# Mutating a minibinder against N-acetylmuramoyl-L-alanine amidase

The target is an N-acetylmuramoyl-L-alanine amidase, or possibly one domain of it, from an enzyme class that cleaves bacterial cell wall peptidoglycan. The site combines histidines and acidic residues with hydrophobic patches, loops and several arginines.

Target sequence: MRTIIITAGHSNTDPGAVGNGATEAAVVTEFRNLLAASLRARGVEPITDGQGAVNLPLRDAIRLITPGAVAVEFHCNAGPASATGVETLSQDRHMALGRALTGAVSAVLGIRDRGAKPEGSGQHQRLGFVQAGGIILELFFISNADDLARYQESKEALADRIADVLIAAAA

The starting minibinder has 82 residues: MKYKKDLKKFKKKAVKLLKESGGLFVESTESVLSSLINETDDKEEIKINIGSMLYKYDKIEDNKELSELLTKELNEIYDSIQ

Co-folded model of the target and the binder:
Amino acid sequence: MRTIIITAGHSNTDPGAVGNGATEAAVVTEFRNLLAASLRARGVEPITDGQGAVNLPLRDAIRLITPGAVAVEFHCNAGPASATGVETLSQDRHMALGRALTGAVSAVLGIRDRGAKPEGSGQHQRLGFVQAGGIILELFFISNADDLARYQESKEALADRIADVLIAAAA
Amino acid sequence: MKYKKDLKKFKKKAVKLLKESGGLFVESTESVLSSLINETDDKEEIKINIGSMLYKYDKIEDNKELSELLTKELNEIYDSIQ
């Protein structure tokens, strides 16, 4: 089984996006912990950028990535209150896993599947985690109250579903 | 270092414009850029975090003009770091 690496976006000093009474950093730190627990319940020990409240700096997260690893970093999107859905960003070689991840999130949360996006689709060429071979997963729009509510309702089921996707990819 | 002076000017401008445009990423802009200006000279760390900020600004869907301005100016600073 290939190594599974999971990281929370931002850091303890970078809240990320703020919306609807939540910060991106807090949401993704929680999800990383839930996912780590779901992986461990399945007998898989992930490499993480921290446990509990710890969310290590982006450089440290990038340095966890090794050749052949399955590496995912969690983020929340932000935009107008009506913007919704899940997407991934990765190098071309990870697009199939990206689509599997967006499909899984969309199925569990019932939010729009915005699809997997390649590295060249915007101002993304300077993004170190993707350059190192990781996948950024934008779970939902923190600026959309319905997306956030759906996450809060189903976050444990989401962690279980993403754990299955990652284990299958790492097999 | 000239790029630190440029980052300081950029931070002031970006915080002001982001506040005027609904406030997305204001806290992240202030915190991350202040740390890069004041707390490290590690150019690898600075470039990595600038890349993350560029990604945030590119995602501003409801103000394309602001997104383009911020990404353009921050890319110029990125390119100036040796």

All structures and effects on binding described here come from a structure prediction model, not from experiments. Each trial is compared with the best design so far.

## Trial 1: Leu24→Tyr and Tyr55→Ser

Together, Leu24→Tyr and Tyr55→Ser make predicted binding much weaker. Originally, binder Leu24 rests on target Ala78 and Gly79, while Tyr55, on helix 3, contacts target Leu89, His124, Leu127 and Ile136 and hydrogen-bonds to Glu138. The model cannot place the variant reliably. Losing that well-surrounded ring is a plausible cause, though neither mutation is tested alone.

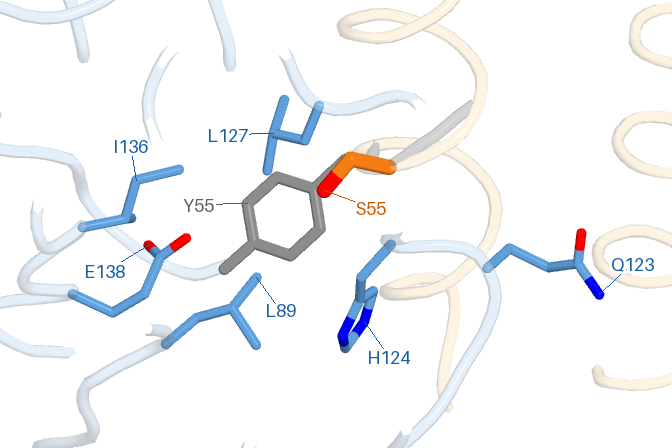
Tyr55→Ser overlaid on the earlier pose, with the old side chain gray, the new one orange and target residues, including Leu89 and Glu138, blue. Throughout, dashed lines are the polar contacts of just the one model drawn; only those that persist from model to model count as bonds in the text.

## Trial 2: Glu44→Asp

Glu44→Asp, on helix 3, is predicted to stabilize the complex and is kept. The shorter acid gives up a salt bridge with target Arg63 and only grazes Arg59. Elsewhere, binder Lys56 gains a hydrogen bond to target His75, so the benefit may be indirect.

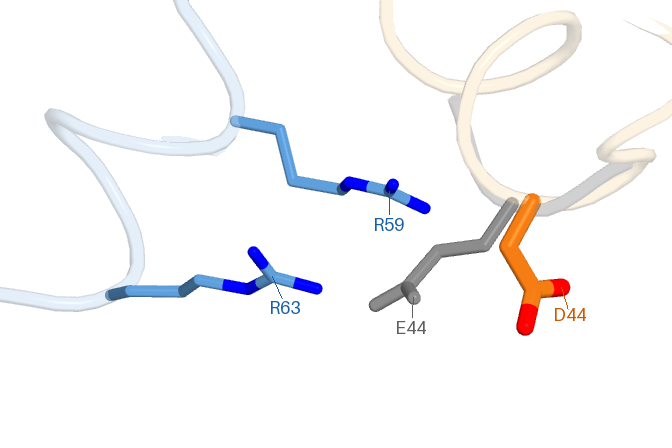
Glu44→Asp beside target Arg59 and Arg63.

## Trial 3: Ser28→Ala

With Ser28→Ala, the design ranks far lower. The serine, on helix 2, hydrogen-bonds to target Asp14 and sits against Gly16; the alanine variant has no dependable bound arrangement. Since only a hydroxyl is removed, that hydrogen bond probably matters.

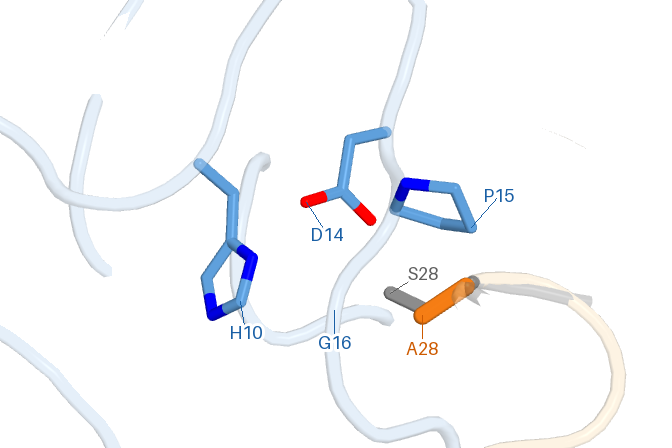
Ser28→Ala overlaid on the earlier pose, near target Asp14 and Gly16.

## Trial 4: Ser28→Thr and Asp42→Glu

The modelled interface deteriorates sharply with Ser28→Thr and Asp42→Glu. Threonine preserves the serine's contacts, but the longer acid at loop position 42 loses the salt bridge to target Arg59. Binder Ile48 also loses contact with that arginine, and binder Lys56 loses its bond to target His75. Either the added methyl or the longer acid could be shifting the fit.

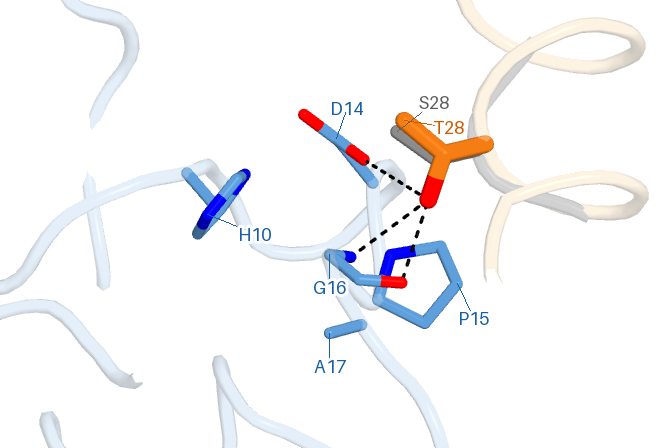
Ser28→Thr with target His10, Asp14 and Gly16.

## Trial 5: Gly51→Asn and Asp62→Thr

Gly51→Asn with Asp62→Thr leaves the design much less likely to bind, by the model. Gly51, on helix 3, lightly touches target Arg126 and Leu127, and the binder's loop residue Asp62 lies against target Pro80. Asparagine might crowd the interface, but without a trustworthy pose the cause stays open.

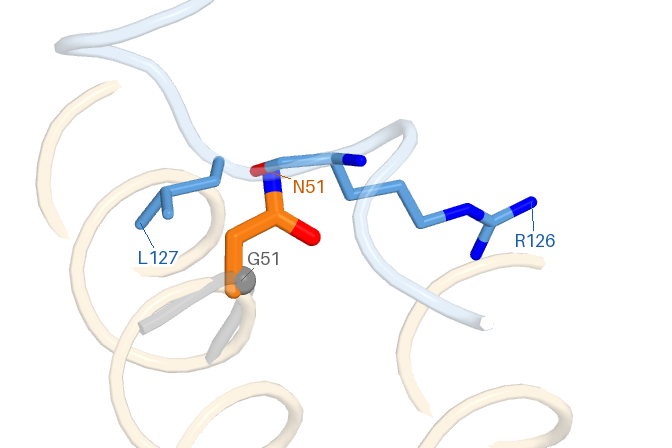
Gly51→Asn overlaid on the earlier pose, beside target Arg126 and Leu127.

## Trial 6: Ser52→Glu and Asn75→Asp

Predicted binding is stronger with Ser52→Glu and Asn75→Asp, and both carry forward. On helix 4, Asp75 turns a hydrogen bond with target Arg126 into a salt bridge. On helix 3, Glu52 packs against target Leu58 and Leu127, which serine hardly reaches, but brings its charge near target Asp14 and Glu73. The gains presumably outweigh that repulsion.

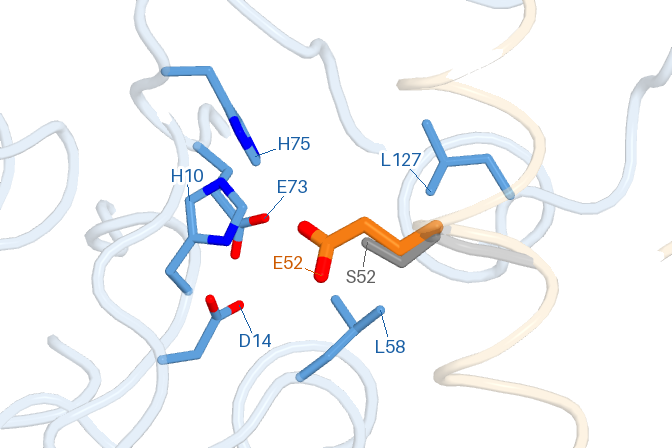
Ser52→Glu among target Asp14, Leu58, Glu73 and Leu127.

## Trial 7: Ile48→Tyr and Thr71→Val

Ile48→Tyr plus Thr71→Val is predicted to destabilize the complex. Tyrosine, on helix 3, keeps isoleucine's contacts with target Leu58, Arg59 and Ile62 and adds Gly128. Valine, on helix 4, loses threonine's contact with target His124. Binder Leu24, Glu52 and Lys56 also lose interactions with target Val18, Leu127 and His10, respectively, suggesting that extra local packing comes with a poorer overall fit.

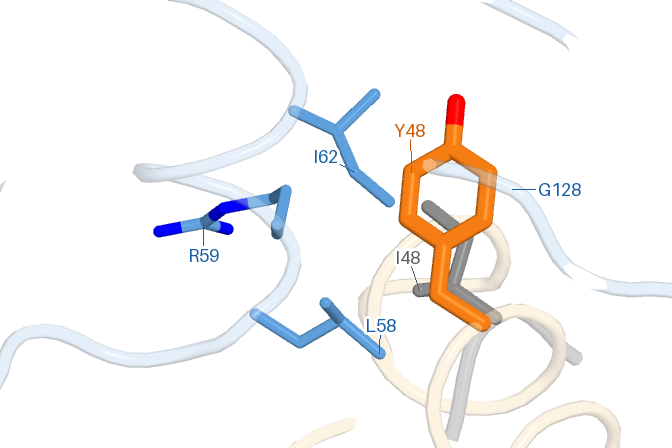
Ile48→Tyr with target Leu58, Arg59, Ile62 and Gly128.

## Trial 8: Asp42→Glu and Leu54→Asp

The variant carrying Asp42→Glu and Leu54→Asp ranks far lower. Beforehand, binder Asp42 pairs with target Arg59, and Leu54 on helix 3 skims target His124 and Arg126. Afterward, the binder's placement is uncertain. Asp42→Glu now features in two large predicted losses, which makes it suspect without isolating it.

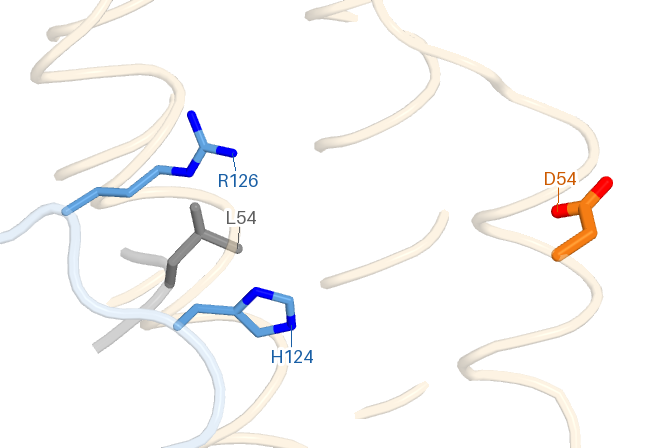
Leu54→Asp overlaid on the earlier pose, near target His124 and Arg126.

## Trial 9: Phe25→Tyr and Ser31→Val

With Phe25→Tyr and Ser31→Val, the modelled interface improves, giving a new best design so far. In the binder's loop, Tyr25 contacts target Ala17 as well as Ala78, which phenylalanine already touches. On helix 2, Val31 trades a hydrogen bond to the backbone of target Thr13 for packing against that residue. Better surface coverage from either mutation could explain the gain.

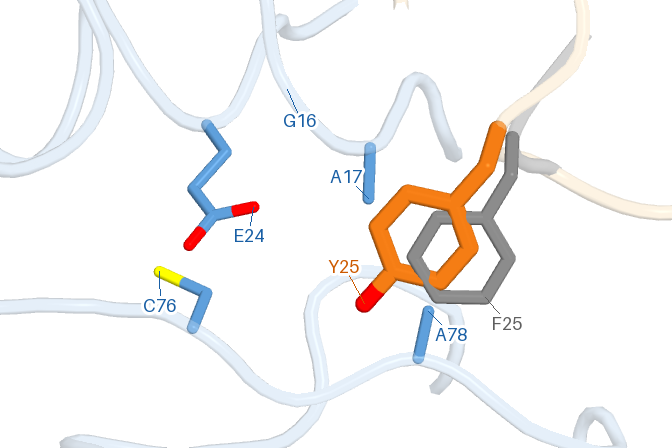
Phe25→Tyr beside target Ala17 and Ala78.

## Trial 10: Tyr25→Thr and Lys59→Leu

Predicted binding becomes far weaker after Tyr25→Thr and Lys59→Leu, and no convincing complex emerges. The pair removes the ring lying on target Ala17 and Ala78, along with a helix 3 lysine that hydrogen-bonds to target Asn77, forms a salt bridge with Glu87 and contacts Glu138. Leucine cannot replace those polar interactions, a likely contributor.

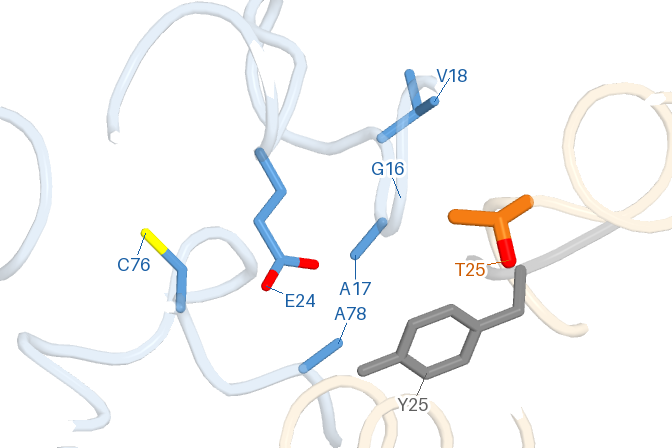
Tyr25→Thr overlaid on the earlier pose, with target Ala17 and Ala78.

## Trial 11: Glu27→Lys and Leu54→Lys

Glu27→Lys and Leu54→Lys leave the ranking essentially unchanged and are not kept. Both original residues make only glancing contacts. Lys27, on helix 2, now rests on target Pro15, while binder Lys54 meets target Gln123 but approaches the positive Arg126. Packing and repulsion may cancel.

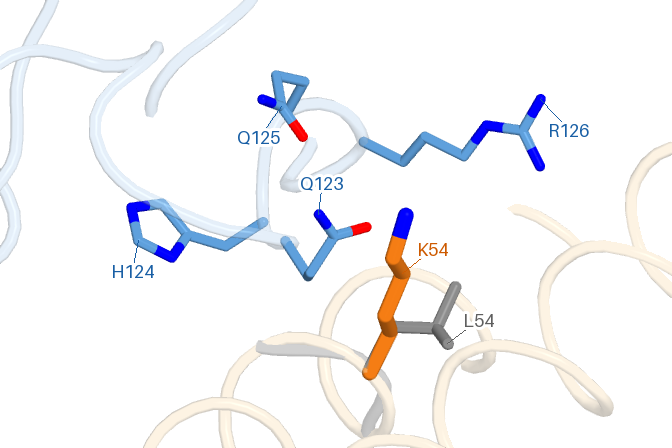
Leu54→Lys near target Gln123 and Arg126.

## Trial 12: Glu27→Ile and Ile48→Gly

By the model, Glu27→Ile with Ile48→Gly makes the design less likely to bind. Binder Ile27 gains packing on target Pro15, but glycine gives up most of the contact with target Leu58, Arg59 and Ile62, probably the larger effect. Binder Tyr55 also loses contact with target Ile136 and hydrogen-bonds to Asn77 and Glu87 instead of Glu138.

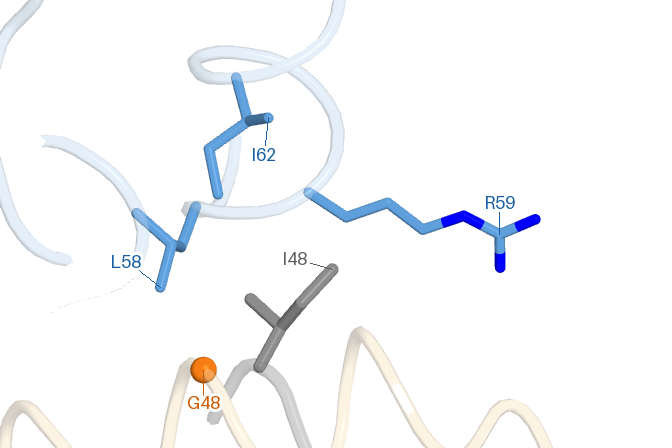
Ile48→Gly with target Leu58, Arg59 and Ile62.

## Trial 13: Leu24→Pro and Tyr25→Gln

Predicted binding holds about steady with Leu24→Pro and Tyr25→Gln, so neither is adopted. Proline retains leucine's backbone hydrogen bond with target Val18 and its contact with Ala78, though not Ser143. Glutamine only brushes target Ala78. The ring at binder position 25 thus appears dispensable here, which points toward Lys59→Leu in trial 10, although threonine could carry its own penalty.

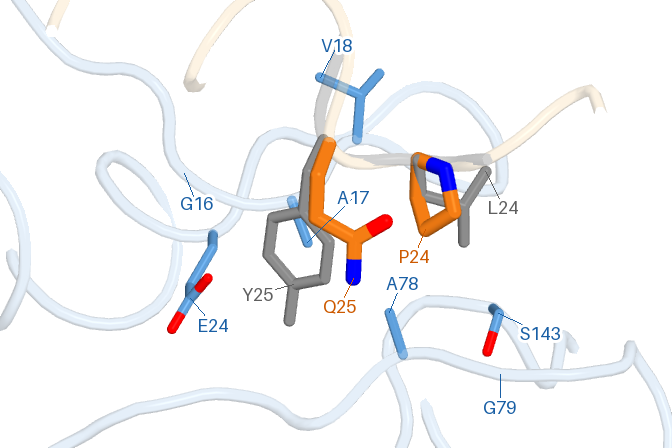
Leu24→Pro and Tyr25→Gln near target Ala17, Val18, Ala78 and Ser143.

## Trial 14: Leu24→Met and Glu68→Ser

The Leu24→Met and Glu68→Ser variant ranks about level with the best design so far, which stays in place. Methionine keeps leucine's interactions and adds target Ala17 and Gly19. Position 68, on helix 4, makes no consistent contact as either residue. More contacts do not necessarily mean stronger predicted binding.

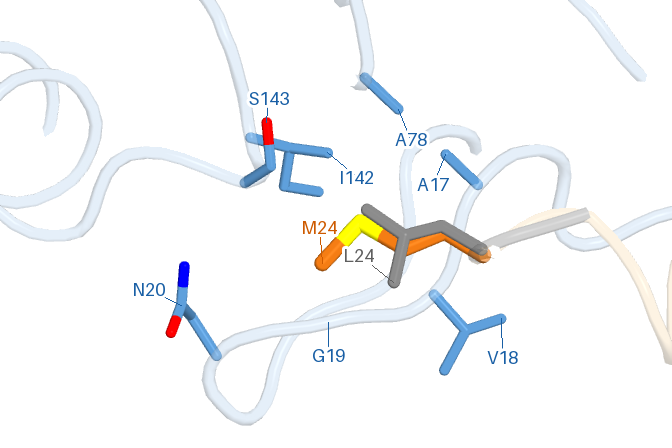
Leu24→Met among target Ala17, Val18, Gly19, Ala78 and Ser143.

## Trial 15: Glu61→Asp

Glu61→Asp has no clear effect on the predicted stability of the complex and is left out. Shortening this loop residue reduces a salt bridge with target Arg114 to a faint contact, suggesting that the bridge contributes little.

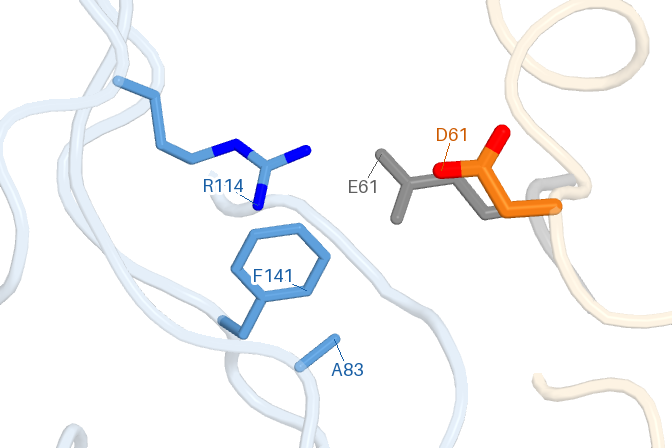
Glu61→Asp with target Ala83, Arg114 and Phe141.

## Trial 16: Glu27→Leu

The modelled interface is about as good with Glu27→Leu as without it, and glutamate stays. Leucine settles against target Pro15, which glutamate scarcely touches. As with lysine at this position, the added contact brings no evident benefit.

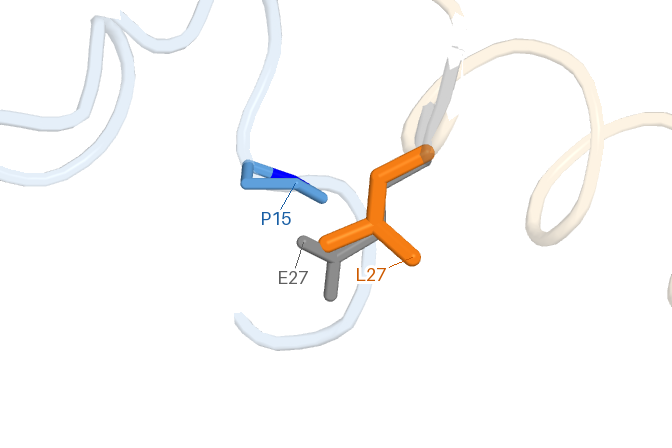
Glu27→Leu beside target Pro15.

## The resulting design

The overall best comes from trial 9 and ranks far higher than the start. It carries Phe25→Tyr, Ser31→Val, Glu44→Asp, Ser52→Glu and Asn75→Asp, and its interface is predicted with confidence.

Final sequence: MKYKKDLKKFKKKAVKLLKESGGLYVESTEVVLSSLINETDDKDEIKINIGEMLYKYDKIEDNKELSELLTKELDEIYDSIQ

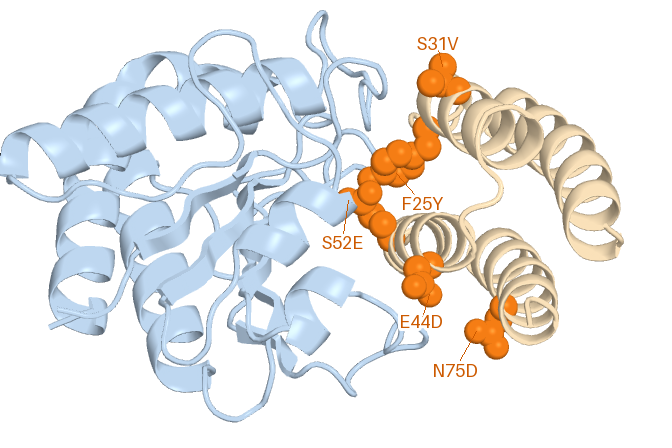
The final complex, with the target pale blue, the binder pale orange and the mutated side chains as orange spheres.

## What this target wants from a binder

The predictions favor a helix 3 that combines packing with charge pairing. Binder Ile48 covers the patch around target Leu58 and Ile62, while binder Tyr55 supplies a ring for packing and a hydrogen bond to target Glu138. Binder Lys56 and Lys59 pair with the target acids Glu24, Glu87 and Glu138. Support for these positions comes from contacts and paired mutations.

Single mutations give clearer evidence for serine over alanine at binder position 28, facing target Asp14, and aspartate over glutamate at 44. The favored design also places binder Asp42 against target Arg59, and binder Asp75 and Asp79 against target Arg126. The binder's Glu52 with Asp75, and Tyr25 with Val31, are supported only as pairs.

The predictions argue against removing the hydroxyl at binder position 28. With less certainty, they disfavor lengthening Asp42, putting glycine or tyrosine at 48, enlarging Gly51, shrinking Tyr55 or making Lys59 hydrophobic. Binder positions 24, 27 and 61 tolerate some substitutions, with the tolerated residues at 24 all keeping the backbone bond to target Val18, but extra packing at 24 or 27 offers no clear predicted gain.